# Mutants of a minibinder against a Clostridium tertium transposase domain

The target was the transposase IS801/IS1294 domain-containing protein of Clostridium tertium.

Target sequence: MKWILNRDSELLPVHYFHIVFTVPDLFKEITKYNKRVIYNILFKAVSETVKETSLNTKNLGAITGFFSILHTWTQKLKLHPHIHCVVPGGGFSSDKLKWIKSPKNYFINVKILSTVFKGKYLNYIEKAFSA

Starting binder: SREEELLEEADRRIAEAVERAEAEIREIVEEDAEEGEEEDVLIMVEFGDRDGNPLLQLKGPLSRKYEKRVKRIVLGLFAEIEEIAEELEEALQ

Co-folded model of the target and the binder:
Amino acid sequence: MKWILNRDSELLPVHYFHIVFTVPDLFKEITKYNKRVIYNILFKAVSETVKETSLNTKNLGAITGFFSILHTWTQKLKLHPHIHCVVPGGGFSSDKLKWIKSPKNYFINVKILSTVFKGKYLNYIEKAFSA
Amino acid sequence: SREEELLEEADRRIAEAVERAEAEIREIVEEDAEEGEEEDVLIMVEFGDRDGNPLLQLKGPLSRKYEKRVKRIVLGLFAEIEEIAEELEEALQ
Repeated sequence: MKWILNRDSELLPVHYFHIVFTVPDLFKEITKYNKRVIYNILFKAVSETVKETSLNTKNLGAITGFFSILHTWTQKLKLHPHIHCVVPGGGFSSDKLKWIKSPKNYFINVKILSTVFKGKYLNYIEKAFSA
Repeated sequence: SREEELLEEADRRIAEAVERAEAEIREIVEEDAEEGEEEDVLIMVEFGDRDGNPLLQLKGPLSRKYEKRVKRIVLGLFAEIEEIAEELEEALQ
């Protein structure tokens, strides 16, 4: 995604990643009538995905923070939620004494992020609407 | 001990940085709400201490025109925490 390739050199020499999470269009109907529940599920699934994958030692192996933006539709156009997540390119080590930096051009394997996110999202959807 | 004092100082600085960023973000959210604009996006900001315990968990509506301001505050927080961590590492040597 081109936003990850932004040089980030302006005022803050900080290393970070921009990740976009999306959901299939087939969830459009339940989202339209259950916005609060669905948006909370989306945020929760993103948060858990980023934290769990970041803590895995095969990836970053560190504790992180993040900023997420859910783009919602207030007009009559297409309901197509996207979550833009900004994650620092580092985090505190498990011994809490050091800042671990991620590789410059690689945060976490996108297939890992996608698989974990999909699983969490679908699980939470099933729990919320299985009755 | 000196090590304990350094860690406590780092934790205090992190907490203060997070509190400052939170206050700036909440001021923007309040300004946005006073303008009476419809909800355009939803944001979530989450940050923890060195142990991963939550220090900041903020969710809420935000008009798109404020997204860059909030992102700048968050990126500034990222930079500040990294600087604190680097100084801690040097001091512990």

All structures and outcomes below were computed rather than measured, and real binding may differ.

## 1. D51T, K59Q and K71L

Binder loop residue Asp51 formed a salt bridge with target Lys96. Lys59, on strand 2, touched target Asn40 and Phe43, and Lys71, on helix 2, lay against target Tyr16 and Phe67. Introduced into the starting design, these replacements boosted predicted binding, and the mutant became the template.

Thr51 still touched target Lys96 without the salt bridge, and Gln59 kept its predecessor's contacts. Leu71 packed against target Phe67 and Val86. This nonpolar patch may suit leucine better than charged lysine, although no replacement was tested alone.

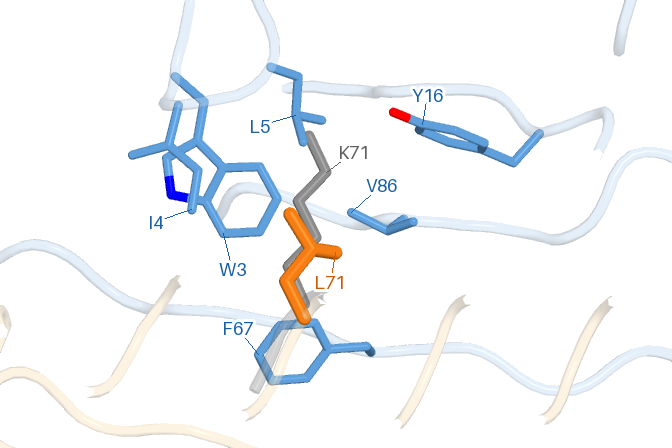
K71L near target Tyr16, Phe67 and Val86, with the old side chain gray, the new one orange and target residues blue. Only one of the repeated predictions is pictured each time, with dashes for its possible hydrogen bonds; the discussion ignores those that don't recur across predictions.

## 2. V18Q and G48L

Neither Val18, on binder helix 1, nor Gly48, on strand 1, touched the target consistently. Here the pair lowered predicted binding, and the template was retained.

Leu48 reached target Ile63 and Thr64, while Gln18 stayed out of contact. Binder Thr51 and Glu89 lost interactions, suggesting that the added bulk or the polar glutamine disturbed the fit.

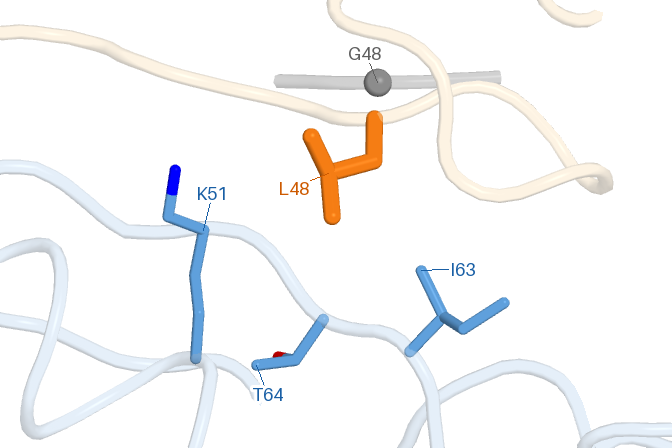
G48L beside target Ile63 and Thr64.

## 3. V18Q and R72Q

Binder Val18 had no stable target contact, while Arg72, on helix 2, rested against target Leu11. On this prediction, the two replacements would make binding weaker, so neither was kept.

Gln72 only grazed target Leu12, and binder Phe78 exchanged target Tyr16 for Phe66. Both mutants carrying V18Q fell short, possibly because glutamine unsettled the binder's own packing.

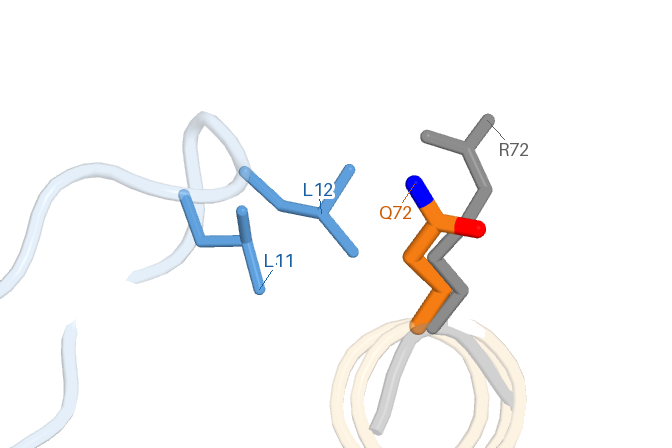
R72Q near target Leu11 and Leu12.

## 4. L42E and E67S

Leu42, on binder strand 1, touched target Tyr39, Phe43 and Leu70, pairing with the last through its backbone. Glu67, on helix 2, contacted target Ile69 and hydrogen-bonded to His71. Swapped into the template, the replacements boosted predicted binding, and this mutant became the new template.

Glu42 preserved the backbone bond and the contact with target Phe43, while Ser67 merely brushed target Phe67 and Ile69. Binder Gly48 gained a backbone hydrogen bond with target Thr64. Longer strand pairing may have outweighed the lost side-chain contacts, though neither replacement could be credited separately.

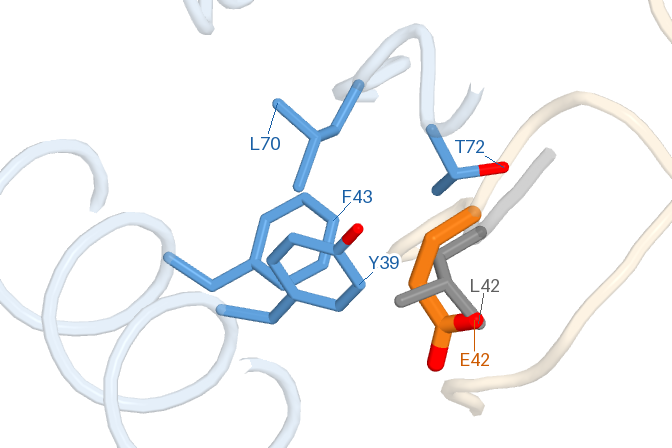
L42E among target Tyr39, Phe43 and Leu70.

## 5. M44I and V70I

Met44, on binder strand 1, lay against target Phe43 and paired with the backbone of Ser68. Val70, on helix 2, touched target Phe67. Here the replacements sharply lowered predicted binding and were discarded.

Both isoleucines kept these contacts, and Ile44 added target Phe66, but binder Gly48 lost its backbone bond. Branching or extra bulk may have strained a close fit.

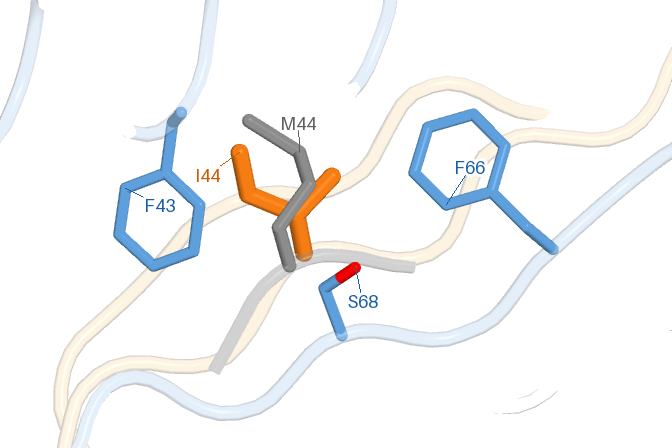
M44I with target Phe43, Phe66 and Ser68.

## 6. V41I, E46M and E82S

On binder strand 1, Val41 touched target Ile69 and His71, and Glu46 bonded to target Ser47 and Lys51. Glu82, on helix 2, met target Trp99 and formed a salt bridge with Lys101. The prediction was that this combination would make binding much weaker, and it was dropped.

Ile41 lost target His71. Met46 and Ser82, both uncharged, forfeited the two salt bridges, a plausible cause of the decline.

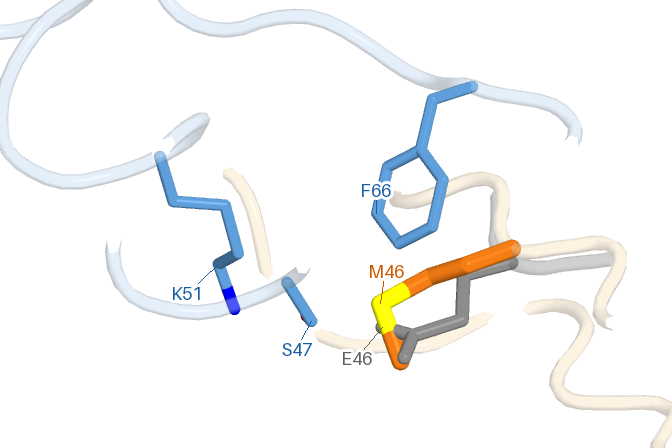
E46M near target Ser47, Lys51 and Phe66.

## 7. M44F, R50W and E82M

Binder Met44 touched target Phe43, and Glu82 paired with target Lys101. Arg50, in the loop after strand 1, lay along target Phe92 and Lys96 and hydrogen-bonded to the latter's backbone. Placed in the template, the replacements severely impaired predicted binding and were not retained.

The mutant could not be positioned reliably, so its contacts were unknown. Two bulky rings and one fewer acidic group may have been too disruptive.

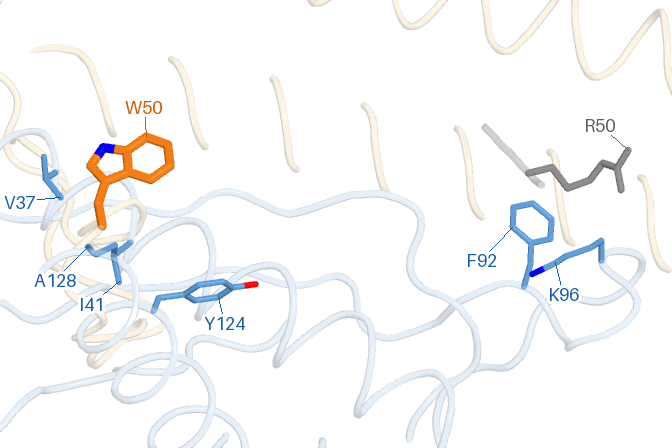
R50W near target Phe92 and Lys96, with the mutant superimposed on the template's pose.

## 8. R72W and E89V

On binder helix 2, Arg72 had no persistent contact in this template, while Glu89 touched target Lys98 and hydrogen-bonded to the backbone of Trp99. Here the pair lowered predicted binding and was set aside.

Trp72 reached target Asp8 and Leu12. Val89 still touched target Lys98 but could not form the hydrogen bond, a loss that the new peripheral packing perhaps failed to offset.

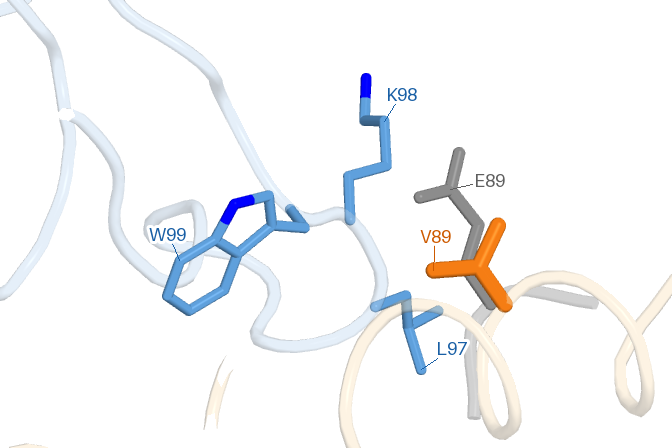
E89V beside target Lys98 and Trp99.

## 9. V41S and R50W

Binder Val41 rested on target Ile69 and His71, and Arg50 on target Phe92 and Lys96. On this prediction, the replacements would make binding far weaker, and the template stood.

Ser41 hydrogen-bonded to target His71 but gave up the nonpolar packing. Trp50 touched target Ile63, Ser94 and Lys96, losing Phe92 and the backbone bond. Either loss could have been responsible.

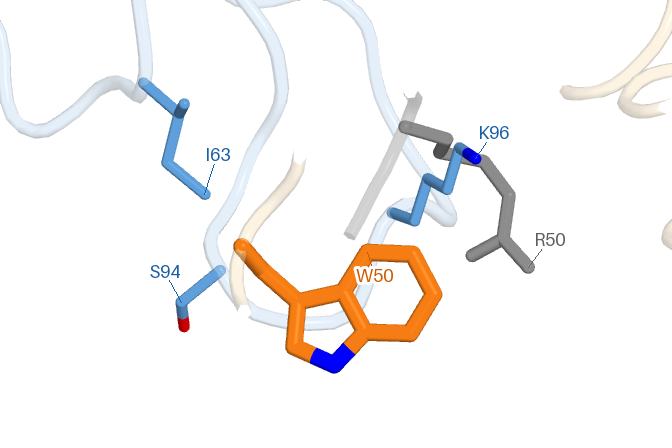
R50W near target Ile63, Ser94 and Lys96, with the template superimposed on the mutant's pose.

## 10. G48L and E80D

Binder Gly48 now paired with the backbone of target Thr64, whereas Glu80, on helix 2, made no regular contact. Added to the template, the replacements greatly impaired predicted binding and were rejected.

Leu48 packed against target Ile63 and Thr64 but lost the backbone bond, and Asp80 remained clear of the target. Both mutants carrying G48L declined, suggesting little room for a side chain, although aspartate might also have destabilized the helix.

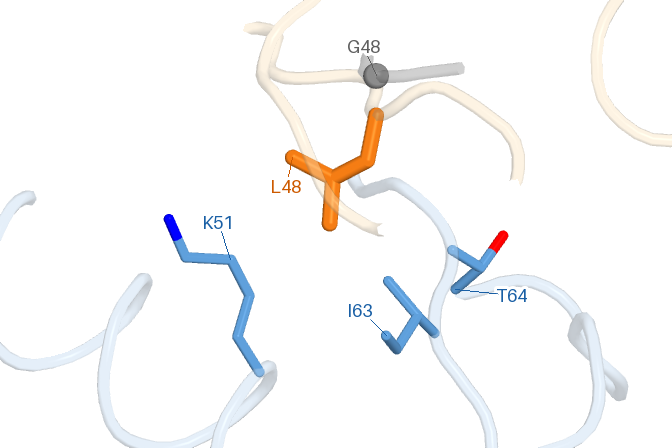
G48L against target Ile63 and Thr64.

## 11. V41F and R50W

Binder Val41 contacted target Ile69 and His71, while Arg50 spanned target Phe92 and Lys96. Here the aromatic pair markedly lowered predicted binding and was not carried forward.

Phe41 kept both partners, but binder Arg64 lost target His71. Trp50 again lacked target Phe92 and the bond to the Lys96 backbone, so its rigid ring was probably a poor substitute for arginine's long, hydrogen-bonding chain.

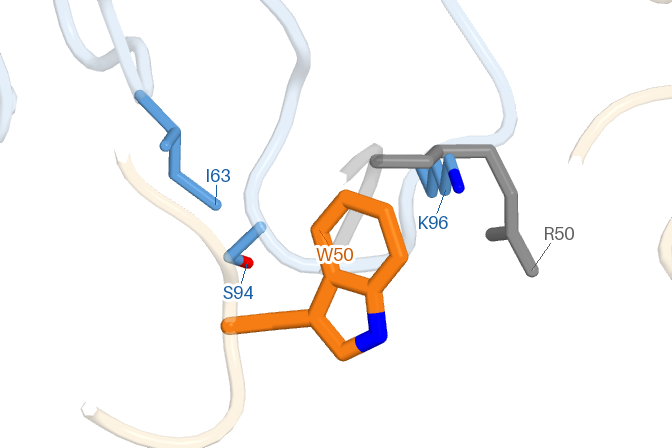
R50W by target Ile63, Ser94 and Lys96, with the template overlaid on the mutant's pose.

## 12. V41L, R50E and E82S

Binder Val41 touched target Ile69 and His71, Arg50 bonded to the target Lys96 backbone, and Glu82 paired with target Lys101. As modelled, these replacements would make binding much weaker, leaving the template unchanged.

Leu41 preserved its packing, but Glu50 only skimmed target Ile63 and Ser94, and Ser82 lost the salt bridge. Losing two polar anchors offered a likely explanation.

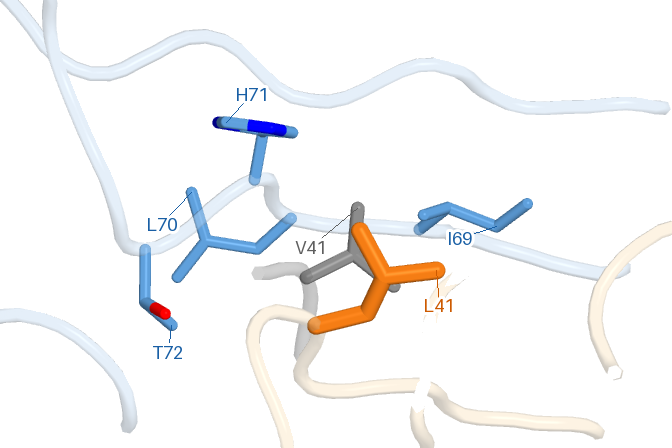
V41L beside target Ile69 and His71.

## 13. I43L, E82R and A85L

Ile43, on binder strand 1, touched target Phe67. On helix 2, Glu82 paired with target Lys101, and Ala85 sat against target Phe92 and Trp99. Swapped into the template, the set strongly impaired predicted binding and was discarded.

Both leucines kept the existing contacts, and Leu85 added target Lys98. Arg82 replaced the salt bridge with a positive charge near target Lys101, which was probably unfavorable.

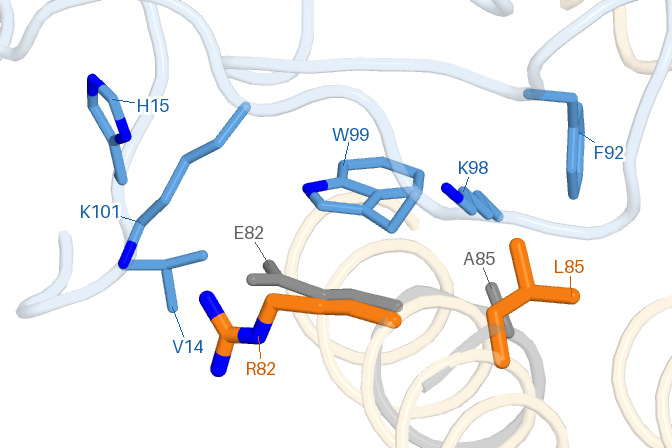
A85L and E82R near target Phe92, Lys98, Trp99 and Lys101.

## 14. A79I and E89K

On binder helix 2, Ala79 lightly touched target Val14, and Glu89 engaged target Lys98 and Trp99. Here the replacements lowered predicted binding substantially and were dropped.

Ile79 packed against target Val14, but Lys89 made no lasting contact, and binder Glu86 lost its salt bridge with target Lys101. This lysine-rich stretch of the target may have repelled the new positive charge.

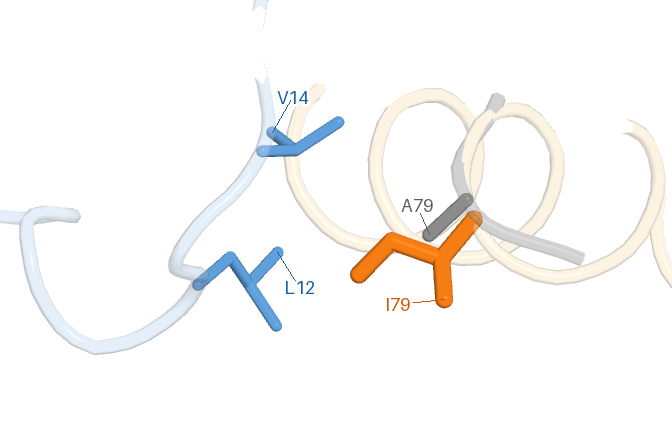
A79I near target Leu12 and Val14.

## 15. E39D, A85E and E89L

Binder loop residue Glu39 grazed target Thr72, Ala85 faced target Phe92 and Trp99, and Glu89 bonded to the target Trp99 backbone. On this prediction, the combination would make binding far weaker, so it was not adopted.

Asp39 and Leu89 had no consistent contacts, while Glu85 lay against both aromatic rings. A charge on that nonpolar surface and the missing hydrogen bond may both have contributed.

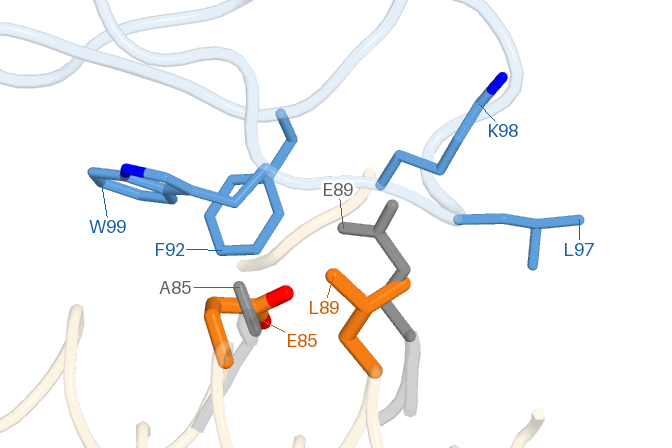
A85E and E89L near target Phe92, Lys98 and Trp99.

## 16. V45A and A85F

Val45, on binder strand 1, packed against target Phe67, and Ala85 against target Phe92 and Trp99. Introduced into the template, the pair severely impaired predicted binding and was rejected.

Ala45 scarcely reached target Phe67. Phe85 added target Leu97 and Lys98, but binder Gly48, Arg64 and Phe78 lost interactions. The smaller residue may have left a gap, and the larger one may have displaced the helix.

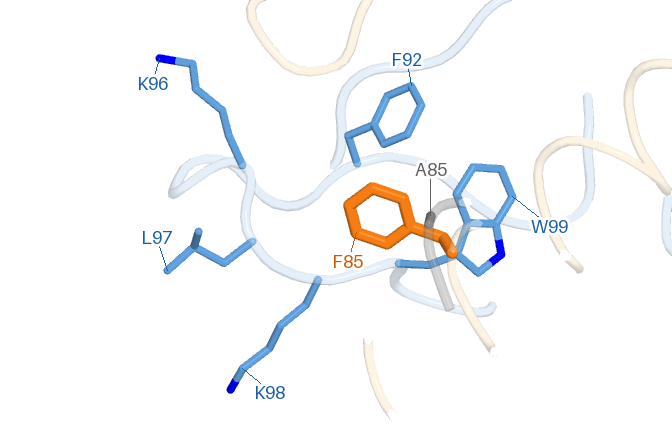
A85F among target Phe92, Leu97, Lys98 and Trp99.

## 17. E46N, F47L and R50F

Binder Glu46 bonded to target Ser47 and Lys51, neighboring Phe47 covered target Gly65, and Arg50 met target Phe92 and Lys96. Here the replacements sharply lowered predicted binding and were not kept.

Asn46 lost both side-chain bonds, and Leu47 made only glancing contact. Phe50 packed against target Thr64, Phe92 and Trp99 and bonded to Lys96 through its own backbone, which apparently did not compensate.

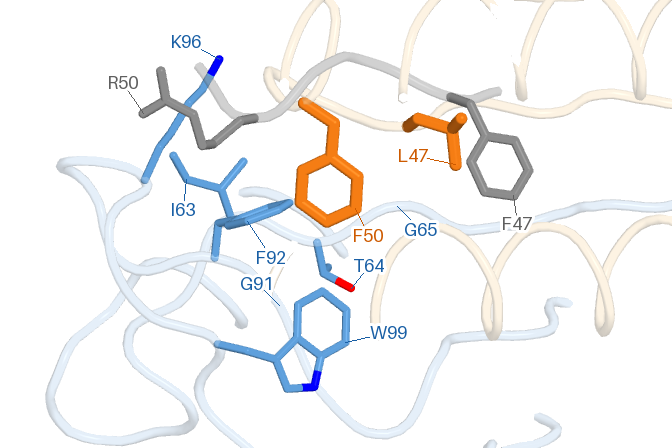
R50F and F47L near target Thr64, Gly65, Phe92 and Trp99.

## 18. E42I, R50Q and V74I

Binder Glu42 touched target Phe43, Arg50 engaged target Phe92 and Lys96, and Val74, on helix 2, lay against target Phe67. As computed, the replacements would make binding far weaker, and they were discarded.

No reliable complex emerged, so contacts could not explain the decline. Every mutant lacking binder Arg50 fared poorly, although each carried other replacements.

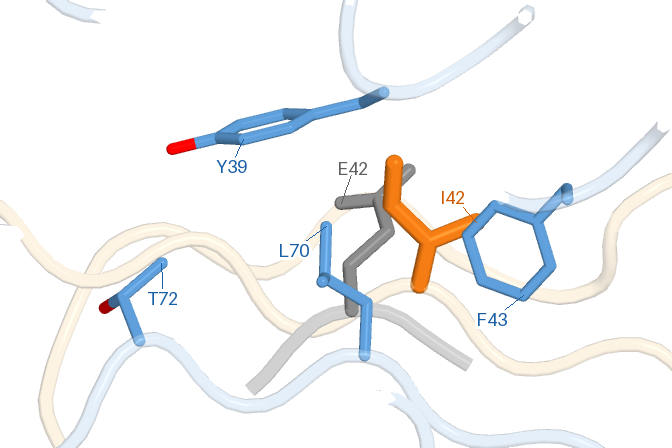
E42I near target Tyr39, Phe43 and Leu70.

## Best design and the target's preferences

Mutant 4, carrying L42E, D51T, K59Q, E67S and K71L, was the best design, with a confidently modelled interface and predicted binding far above that of the starting binder.

Final binder: SREEELLEEADRRIAEAVERAEAEIREIVEEDAEEGEEEDVEIMVEFGDRTGNPLLQLQGPLSRKYSKRVLRIVLGLFAEIEEIAEELEEALQ

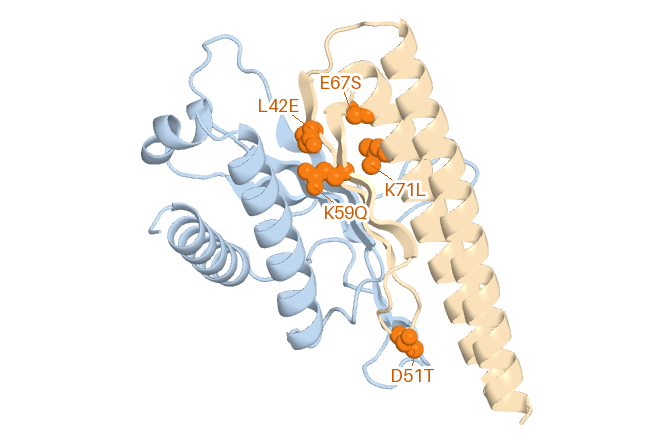
The final complex, with the target pale blue, the binder pale orange and side chains differing from the start as orange spheres.

The predictions favored continuous backbone pairing between binder residues 40–48 and the target stretch from Thr64 to Thr72, with Gly48 at its end, Val41 against target Ile69 and His71, and Met44 against target Phe43. Target Phe67 was covered by aliphatic binder residues Ile43, Val45, Val70, Leu71 and Val74, while binder Phe78 filled the surface around target Tyr16, Val86 and Pro88. Small Ala85 suited target Phe92 and Trp99.

Around this core, the predictions favored acidic binder residues facing target lysines: Glu46 at Lys51, Glu82 and Glu86 at Lys101, and Glu89 at Lys98. Arginine was preferred at binder position 50, reaching target Phe92 and the Lys96 backbone. Although replacements were only tested in groups, the results argued against removing these polar anchors, replacing Val41, or enlarging binder residues 48 and 85, even where doing so added contacts.